Designing an antibody Fv against a MoaD/ThiS family protein

The surface covered by this antibody was a set of strands and neighbouring loops, bearing a cluster of arginines, a small hydrophobic patch and several acidic side chains. It belonged to our target, a MoaD/ThiS family protein from the Terrabacteria group.

The target sequence was: MTSIELRLPSMLASAAGGSTRIRVTGETARQALDDAFARHPLLRTHLLDEEGHVREHVHLFLNEDDIRERLAAELHEGDQLVVLQQMSGGRS

The starting Fv was: VH: QVQLVQSGAELKKPGSSVKVSCKASGYTRKNGEMNWVKQAPGQGLEWIGRIFRPVGHVHYNQDFKDKATLTVDKSTNTAYMELSSLRSEDTAVYYCARERLSYLIDWGQGTLVTVSS VL: DIQMTQSPSTLSASVGDRVTITCKASENVEDFLSWYQQKPGKAPKLLIYGADRLGTGVPSRFSGSGSGTDFTLTISSLQPDDFATYYCGQNSNDSMTFGQGTKVEVK

A model of the two together, with the target as the first chain:
């Protein structure tokens, strides 16, 4: 069991109890997300579609790697998952 | 193990700009944001902002959003902070600091920026 | 922004004393609270993270406690190496803030 941090965009803080930072546990990215969803069910609706896929406008990074297609990715102690939402024409 | 090496001290005139670099080396899992922190002489710590290195997304302290610009060059593993329109109150030591699990685990040695005519 | 207030601003102590520094947040920061130690001319060093967890290589005489808005750093028996300035810092949202610092100096 690996303890990591899930980071959220500020727009999702209300779905996560007012925080943009959630400590989560899991062996894979999917398990860590499920840990967050067990405590914050509305967050699941914002991040995943009805079929359990990451929504098209959502980007999910494991550390610096985009893993929206690799939720089975293995976690290590001190990893972070970062959620970003892409706006039309948005840049950073 | 991770080392953050900052560029050297700068002596600048009011109205000019300065770009401070922070090069990361050593083992890392390539996670966390790079943060910048100001410490004016004899003063405490003031957070400037953080940059999420993979895409260059930045969160600024509102007090610095018109003063500082944070960027990253991933090819050289170097973060930059540019301060514009320098004034005497910008005289400070500036630190870069690597964030992990919401705390600043690794700190650069600091870069003294002195603004005087 | 979440305001962080440390007490006291300066503390005079002798080797062997129990030292207590407090940090109060203007809003709930849960356990996203860290303590940093800084010696003159040096960068800050992480001491405590997650409110109560020791950083790597930090002596066990340091301890942290608290959650929410009220936090405490304790040095159970002050050593000569512990004369320094201590900062609390919160990072619970997109805007990190620090306390103003507490200087622990020789009595």
């Amino acid at each position: 069991m690996t303890s990591i941090e899930l980071r959220l965009p500020s727009m999702l803080a209300s779905a996560a109890g007012g925080s943009t930072r959630i400590r989560v546990t899991g062996e894979t990215a999917r398990q860590a997300l499920d840990d967050a969803f067990a405590r914050h069910p509305l967050l699941r609706t914002h991040l995943l579609d009805e079929e359990g896929h990451v929504r098209e406008h959502v980007h999910l990074f494991l550390n610096e790697d985009d893993i929206r297609e690799r939720l089975a990715a293995e976690l290590h102690e001190g990893d972070q998952l970062v959620v970003l939402q892409q706006m039309s024409g948005g840049r950073s | 193990q991770v080392q953050l090496v900052q560029s050297g001290a700068e002596l600048k005139k009011p109205g000019s700009s300065v770009k401070v670099s922070c090069k990361a080396s050593g083992y890392t899992r390539k996670n966390g944001e790079m943060n910048w922190v100001k410490q004016a002489p004899g003063q405490g710590l003031e957070w400037i902002g953080r940059i999420f290195r993979p895409v260059g997304h930045v969160h600024y302290n509102q007090d610095f959003k018109d003063k500082a610009t944070l960027t990253v060059d991933k090819s050289t593993n170097t973060a930059y902070m540019e301060l514009s329109s320098l004034r005497s109150e910008d005289t400070a030591v500036y630190y870069c600091a690597r964030e992990r699990l919401s705390y600043l685990i690794d700190w650069g040695q600091g870069t003294l920026v002195t603004v005087s005519s | 922004d979440i305001q962080m207030t440390q007490s006291p601003s300066t503390l005079s102590a002798s080797v062997g004393d129990r030292v207590t520094i407090t940090c109060k947040a203007s809003e709930n920061v849960e356990d996203f609270l860290s303590w940093y130690q800084q010696k003159p001319g040096k960068a800050p060093k992480l001491l405590i993270y997650g409110a109560d967890r020791l950083g790597t290589g930090v002596p066990s005489r340091f301890s942290g406690s608290g959650s929410g808005t009220d936090f405490t750093l304790t040095i159970s028996s002050l050593q000569p190496d512990d004369f320094a300035t201590y900062y609390c810092g919160q990072n619970s949202n997109d805007s990190m803030t620090f306390g103003q610092g507490t200087k622990v100096e020789v009595k």

All structures and binding effects here were computed, not measured. Numbering runs sequentially along each chain. Binder residues are labelled heavy or light, and unlabelled residues belong to the target. Each variant was made from the best design so far, the template.

For the variant with heavy N31G, heavy L101N and light S95P, predicted affinity was higher than at the start, and it became the template. Heavy 31 and 101 gave up a hydrogen bond and packing with G78, while light 95 made no steady contact either way. Heavy Y27 and heavy R29 newly engaged E64, perhaps because glycine let their loop rearrange, although no mutation was tested alone.

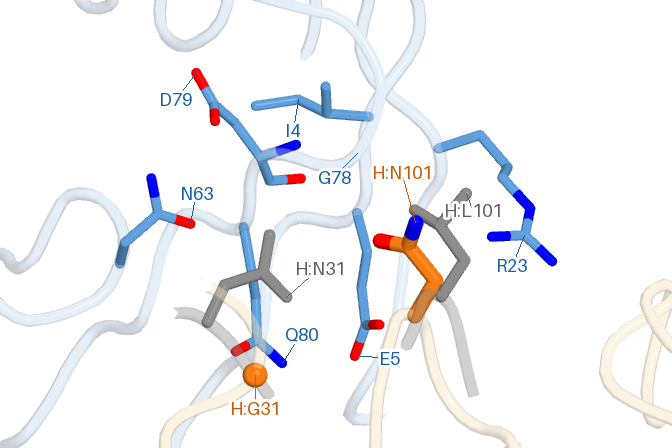
Heavy L101N and heavy N31G are shown near target E5, G78 and Q80, with old side chains gray, new ones orange and target residues blue. Dashes in these pictures mark polar contacts in a single prediction; the text goes by what most predictions agree on, which may be fewer bonds.

The predicted affinity conferred by heavy R100E and light D31Q trailed that of the template. Light 31 lost its salt bridge to R23, and heavy 100 lost its faint contact with E77 and G78. Both breaking a charge pair and placing an acid near E77 could have hurt.

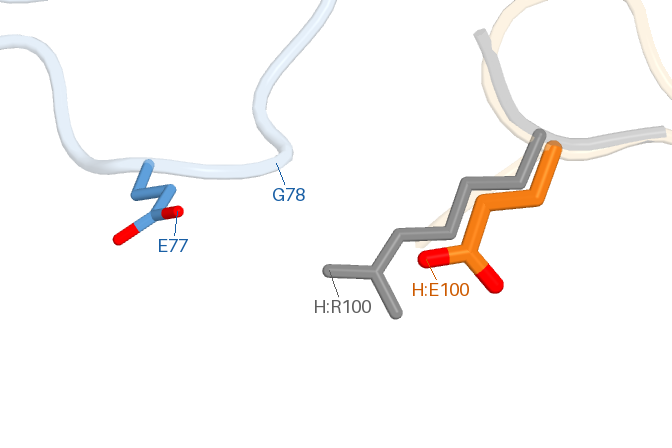
Heavy R100E is shown with target E77 and G78.

Owing to heavy S102R and light S92H, the modelled complex weakened greatly. Heavy S102 had hydrogen-bonded to E5, and light S92 to S19 and T20. The variant could not be placed reliably on the target, so crowding by the larger side chains was only a guess.

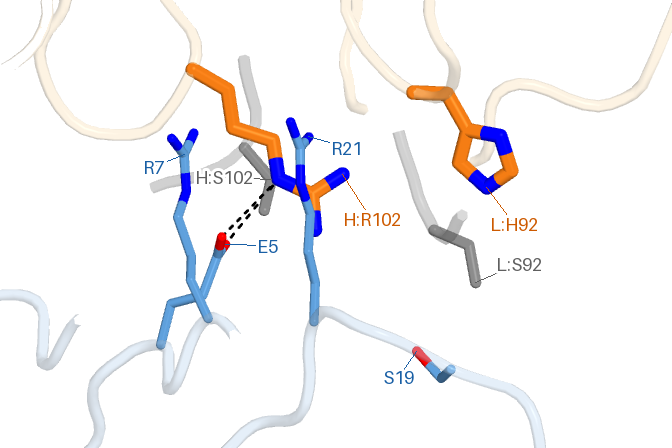
Heavy S102R and light S92H appear with target E5, R7, S19 and R21.

The binder next received heavy Y27L and heavy E99Y, and predicted binding hardly changed. Heavy 99 traded a salt bridge to R21 and an awkward closeness to E5 for hydrogen bonds to E5, R7 and R21, plus packing. Meanwhile heavy 27 and 29 lost their bonds to E64. Gains and losses may have cancelled, and the template stayed.

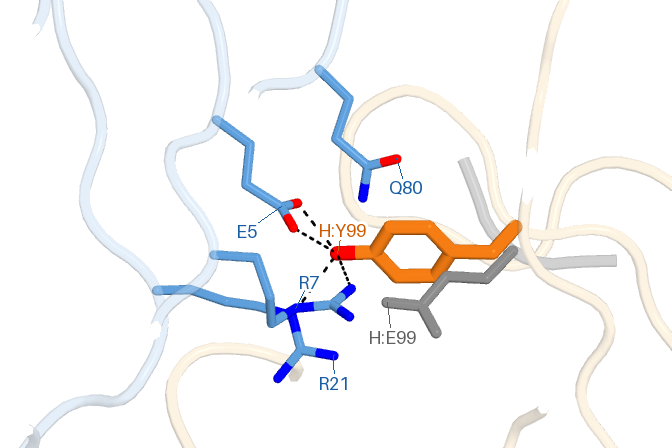
Heavy E99Y appears among target E5, R7, R21 and Q80.

The variant with heavy Y27H and light D31S had lower predicted affinity than the template. Heavy 27 and 29 again let go of E64, and light 31 lost its salt bridge to R23. A second decline on removing this aspartate suggested that its charge mattered.

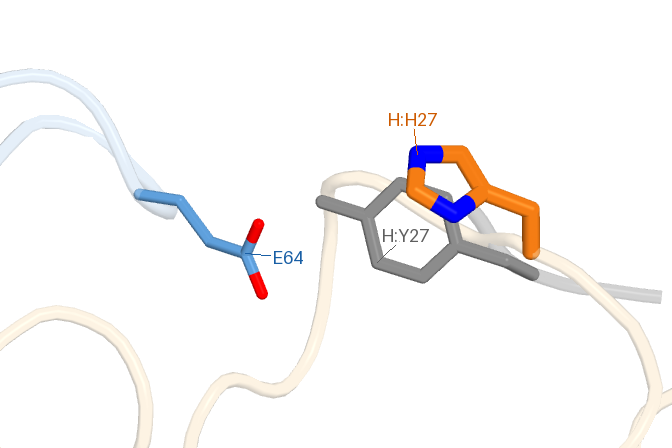
Heavy Y27H is shown with target E64.

The computed affinity conferred by heavy Y103T and light E30N exceeded the template's, and both were carried forward. Heavy 103 had no lasting target contact before or after, and light 30 merely went from grazing R21 to grazing S19. Light D31 gained packing against R23 while heavy R50 lost it against R7, so the contacts left the gain largely unexplained.

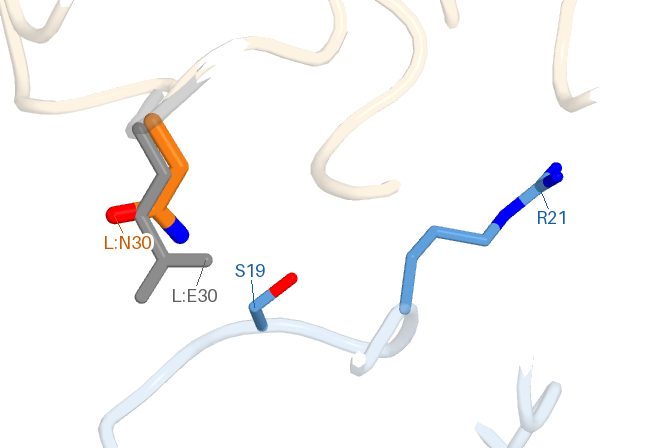
Light E30N is shown with target S19 and R21.

With heavy R29N, heavy P54V and heavy R100G, the complex was predicted to weaken. The valine added F61 to the proline's contact with E64, and both arginines had only brushed the target in this template. Losing two positive charges near acidic loops, or loosening the binder's backbone, may have outweighed the extra packing.

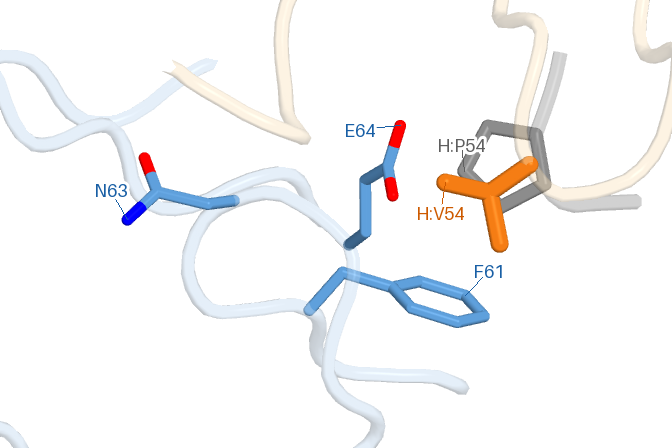
Heavy P54V appears beside target F61, N63 and E64.

Then came heavy E33D and heavy P54V, with essentially no change in predicted binding, and the template stood. The shorter acid kept the salt bridge to R7, and the valine again reached F61, while light D31 lost its packing against R23.

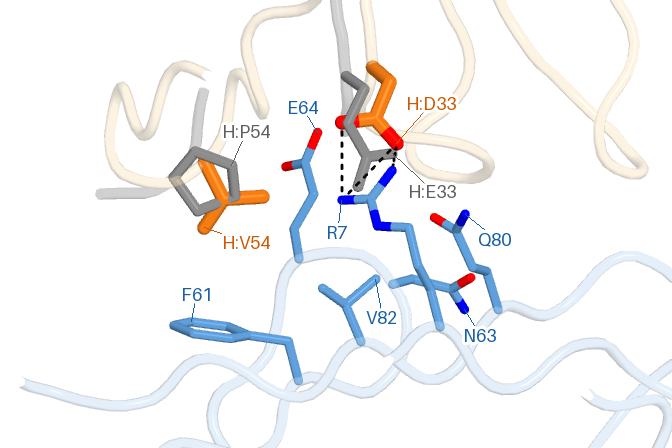
Heavy P54V and heavy E33D appear with target R7, F61 and E64.

For the variant with heavy K30S, heavy F52Y and light N30S, predicted affinity was far lower than the template's. Heavy 30 lost a salt bridge to D79 and a hydrogen bond to the E77 backbone. The tyrosine stayed on F61, V82 and L84 and bonded to the N63 backbone, but heavy R53 lost its salt bridge to E64. Light 30 lost only a slight contact. The broken charge pairs offered a plausible explanation.

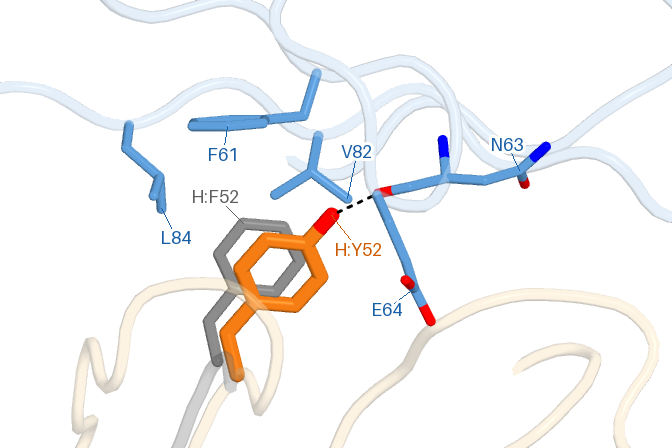
Heavy F52Y is shown with target F61, N63, V82 and L84.

The expected affinity with heavy G31I and heavy F52Y fell short of the template's. The tyrosine again bonded to the N63 backbone, while the isoleucine only skimmed E64. A hydroxyl may be costly to bury beside a hydrophobic patch, or the loop may have needed glycine's flexibility.

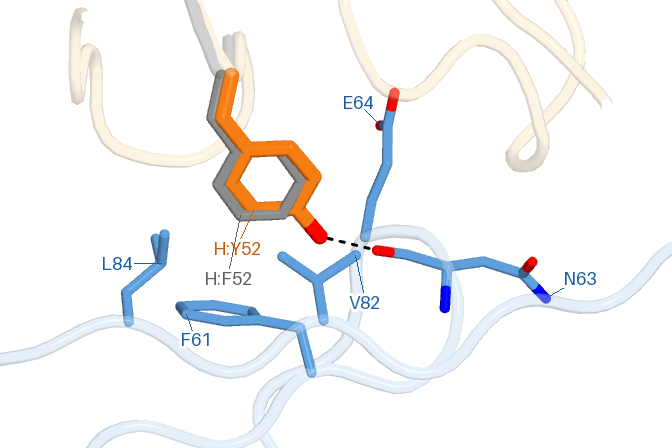
Heavy F52Y appears among target F61, N63, E64, V82 and L84.

Owing to heavy S102Y and light G50K, the modelled complex weakened sharply. Heavy 102 exchanged its hydrogen bonds to E5 and R21 for packing and a bond to the L6 backbone, and heavy E99 lost its salt bridge to R21. The lysine put a positive charge against R23. Both bulk and repulsion could have contributed.

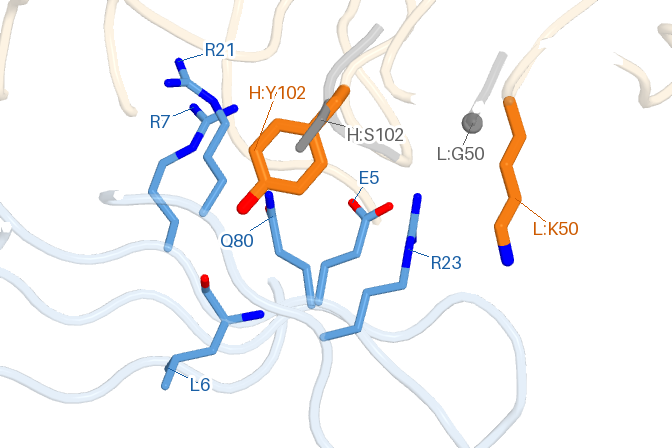
Heavy S102Y and light G50K appear with target E5, L6, R7, R21 and R23.

The binder was given heavy G31L and heavy P54L, and the predicted result was a steep decline. Heavy L31 scarcely reached E64, whereas heavy L54 lay against F61 and E64, and heavy R100 gained contacts. These did not explain the loss; replacing a glycine and a proline may have disturbed the loops' shapes.

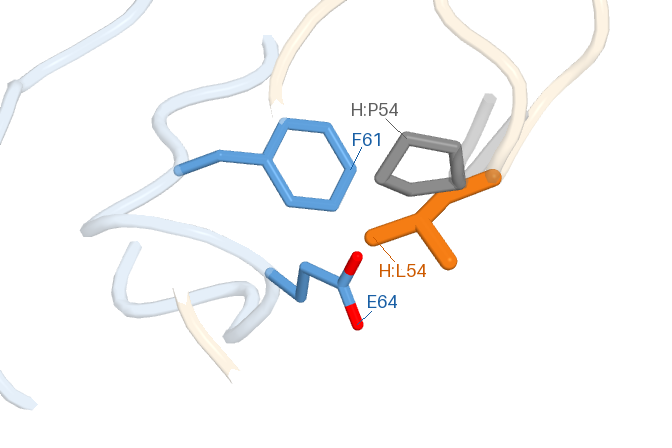
Heavy P54L is shown with target F61 and E64.

The variant with heavy F52L and light N30S had much lower predicted affinity than the template. Phenylalanine had spanned F61, V82 and L84, but leucine reached only L84, suggesting that the patch needed a broad ring. The serine lost just a glancing contact with S19, yet it had now featured in two large declines and could not be cleared.

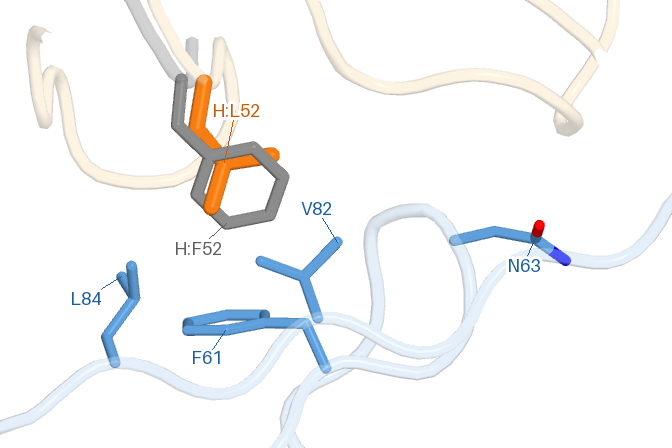
Heavy F52L is shown with target F61, V82 and L84.

The predicted affinity conferred by heavy E33D and heavy R100K exceeded the template's, and this variant took its place. Both charges were conserved: heavy 33 still paired with R7, and heavy 100 still grazed G78. R7 gained packing from heavy R50 and lost a salt bridge to heavy E99. The aspartate had brought no gain alongside heavy P54V, so the lysine or the combination may have helped, though the contacts did not show how.

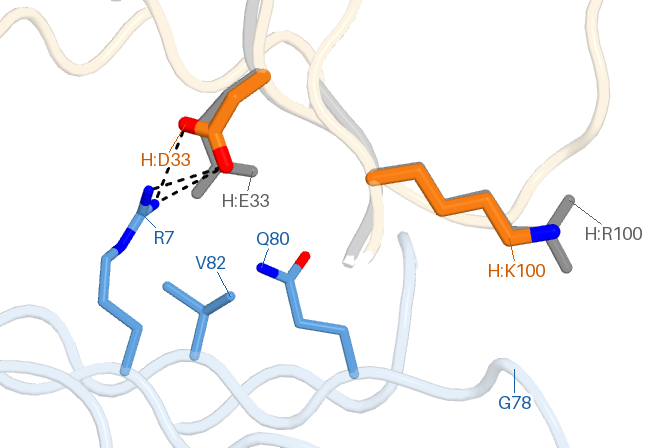
Heavy E33D and heavy R100K appear with target R7, G78, Q80 and V82.

With heavy E99Y and light N91F, the complex was predicted to hold about as before, and neither was kept. The tyrosine replaced a salt bridge to R21 with hydrogen bonds and packing at E5 and R21. Light 91 retained only its backbone bond to R21. Elsewhere, light R53 paired with E77 as heavy K30 released D79, apparently an even trade.

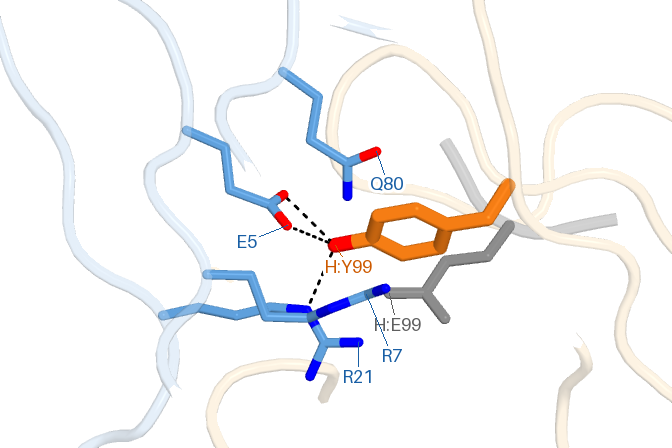
Heavy E99Y is shown with target E5, R7, R21 and Q80.

The next mutations were heavy H57I and light F32Q, and predicted binding declined greatly. Heavy 57 rested on L84 either way. Light F32, however, had lain against E5, R21 and R23, whereas glutamine hardly reached R21, and light D31 lost its salt bridge too. Aromatic rings stack well against arginine, making the lost ring the likelier cause.

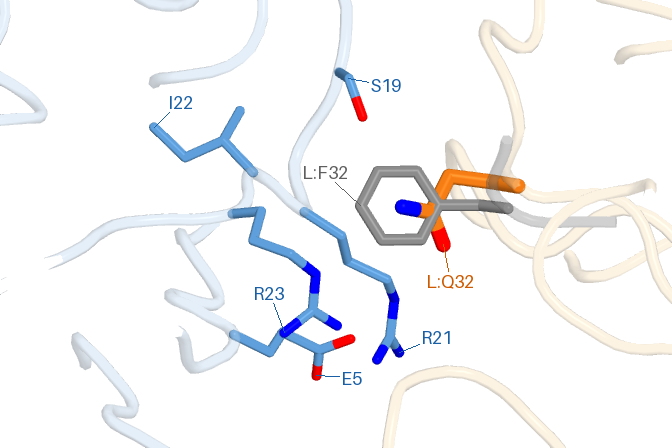
Light F32Q appears with target E5, R21 and R23.

For the variant with heavy R50N and light N91L, computed affinity was lower than the template's. Heavy 50 shed a positive charge close to R7 and R21, but also its packing against R7. Light 91 swapped its side-chain hydrogen bond to R21 for packing. Any relief from repulsion seemingly failed to cover those losses.

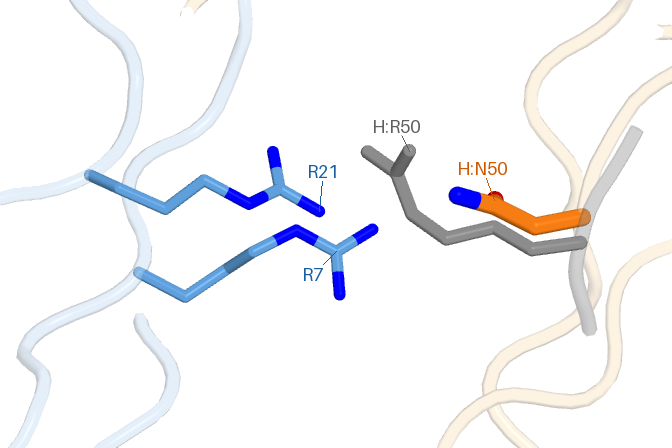
Heavy R50N is shown with target R7 and R21.

The predicted affinity conferred by heavy E99Q, heavy N101T and light N93Q lagged far behind the template's. The threonine settled against E5, and light 93 kept its bond to the G18 backbone. The clearest loss was heavy 99's salt bridge to R21, for which glutamine, unlike tyrosine, supplied almost no replacement contact.

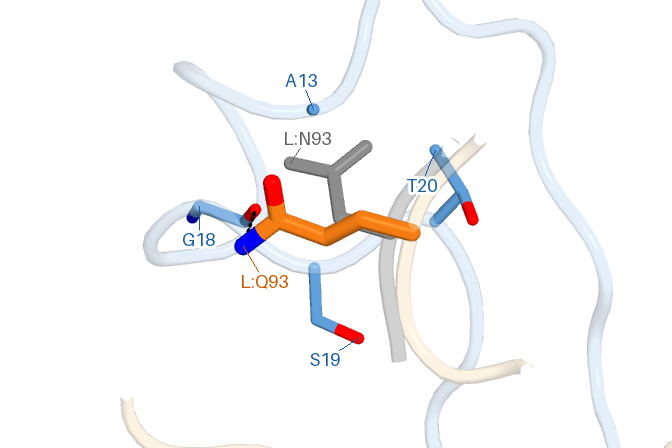
Light N93Q appears with target A13, G18, S19 and T20.

The best design overall thus carried heavy N31G, E33D, R100K, L101N and Y103T, with light E30N and S95P. It was predicted to bind far better than the start, through a confidently modelled interface.

Its sequence was: VH: QVQLVQSGAELKKPGSSVKVSCKASGYTRKGGDMNWVKQAPGQGLEWIGRIFRPVGHVHYNQDFKDKATLTVDKSTNTAYMELSSLRSEDTAVYYCAREKNSTLIDWGQGTLVTVSS VL: DIQMTQSPSTLSASVGDRVTITCKASENVNDFLSWYQQKPGKAPKLLIYGADRLGTGVPSRFSGSGSGTDFTLTISSLQPDDFATYYCGQNSNDPMTFGQGTKVEVK

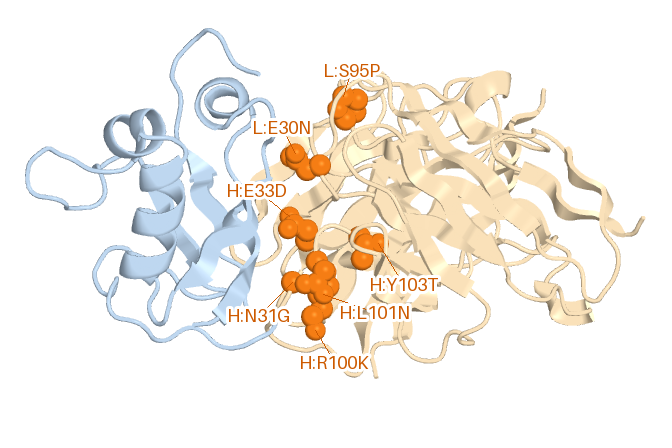
The whole final complex is shown with the target pale blue, the binder pale orange and side chains that differ from the start as orange spheres.

What, then, did this target want? Because mutations came in groups, the preferences were inferences. At the hydrophobic patch of F61, V82 and L84, the predictions favored phenylalanine at heavy 52, flanked by heavy V55 and heavy H57. At the arginines, they favored acids at heavy 33 for R7 and light 31 for R23, an aromatic ring at light 32, and glutamate or tyrosine at heavy 99 for R21. Small hydrogen-bonding serines suited heavy 102, facing E5, and light 92, facing S19 and T20. The acidic loops were met by basic side chains at heavy 29, 30 and 53, with another nearby at heavy 100.

The predictions argued against enlarging those serines or heavy G31, replacing either phenylalanine, putting a positive charge beside R23, or removing a salt bridge without compensation. They favored keeping these anchors and making modest changes around them.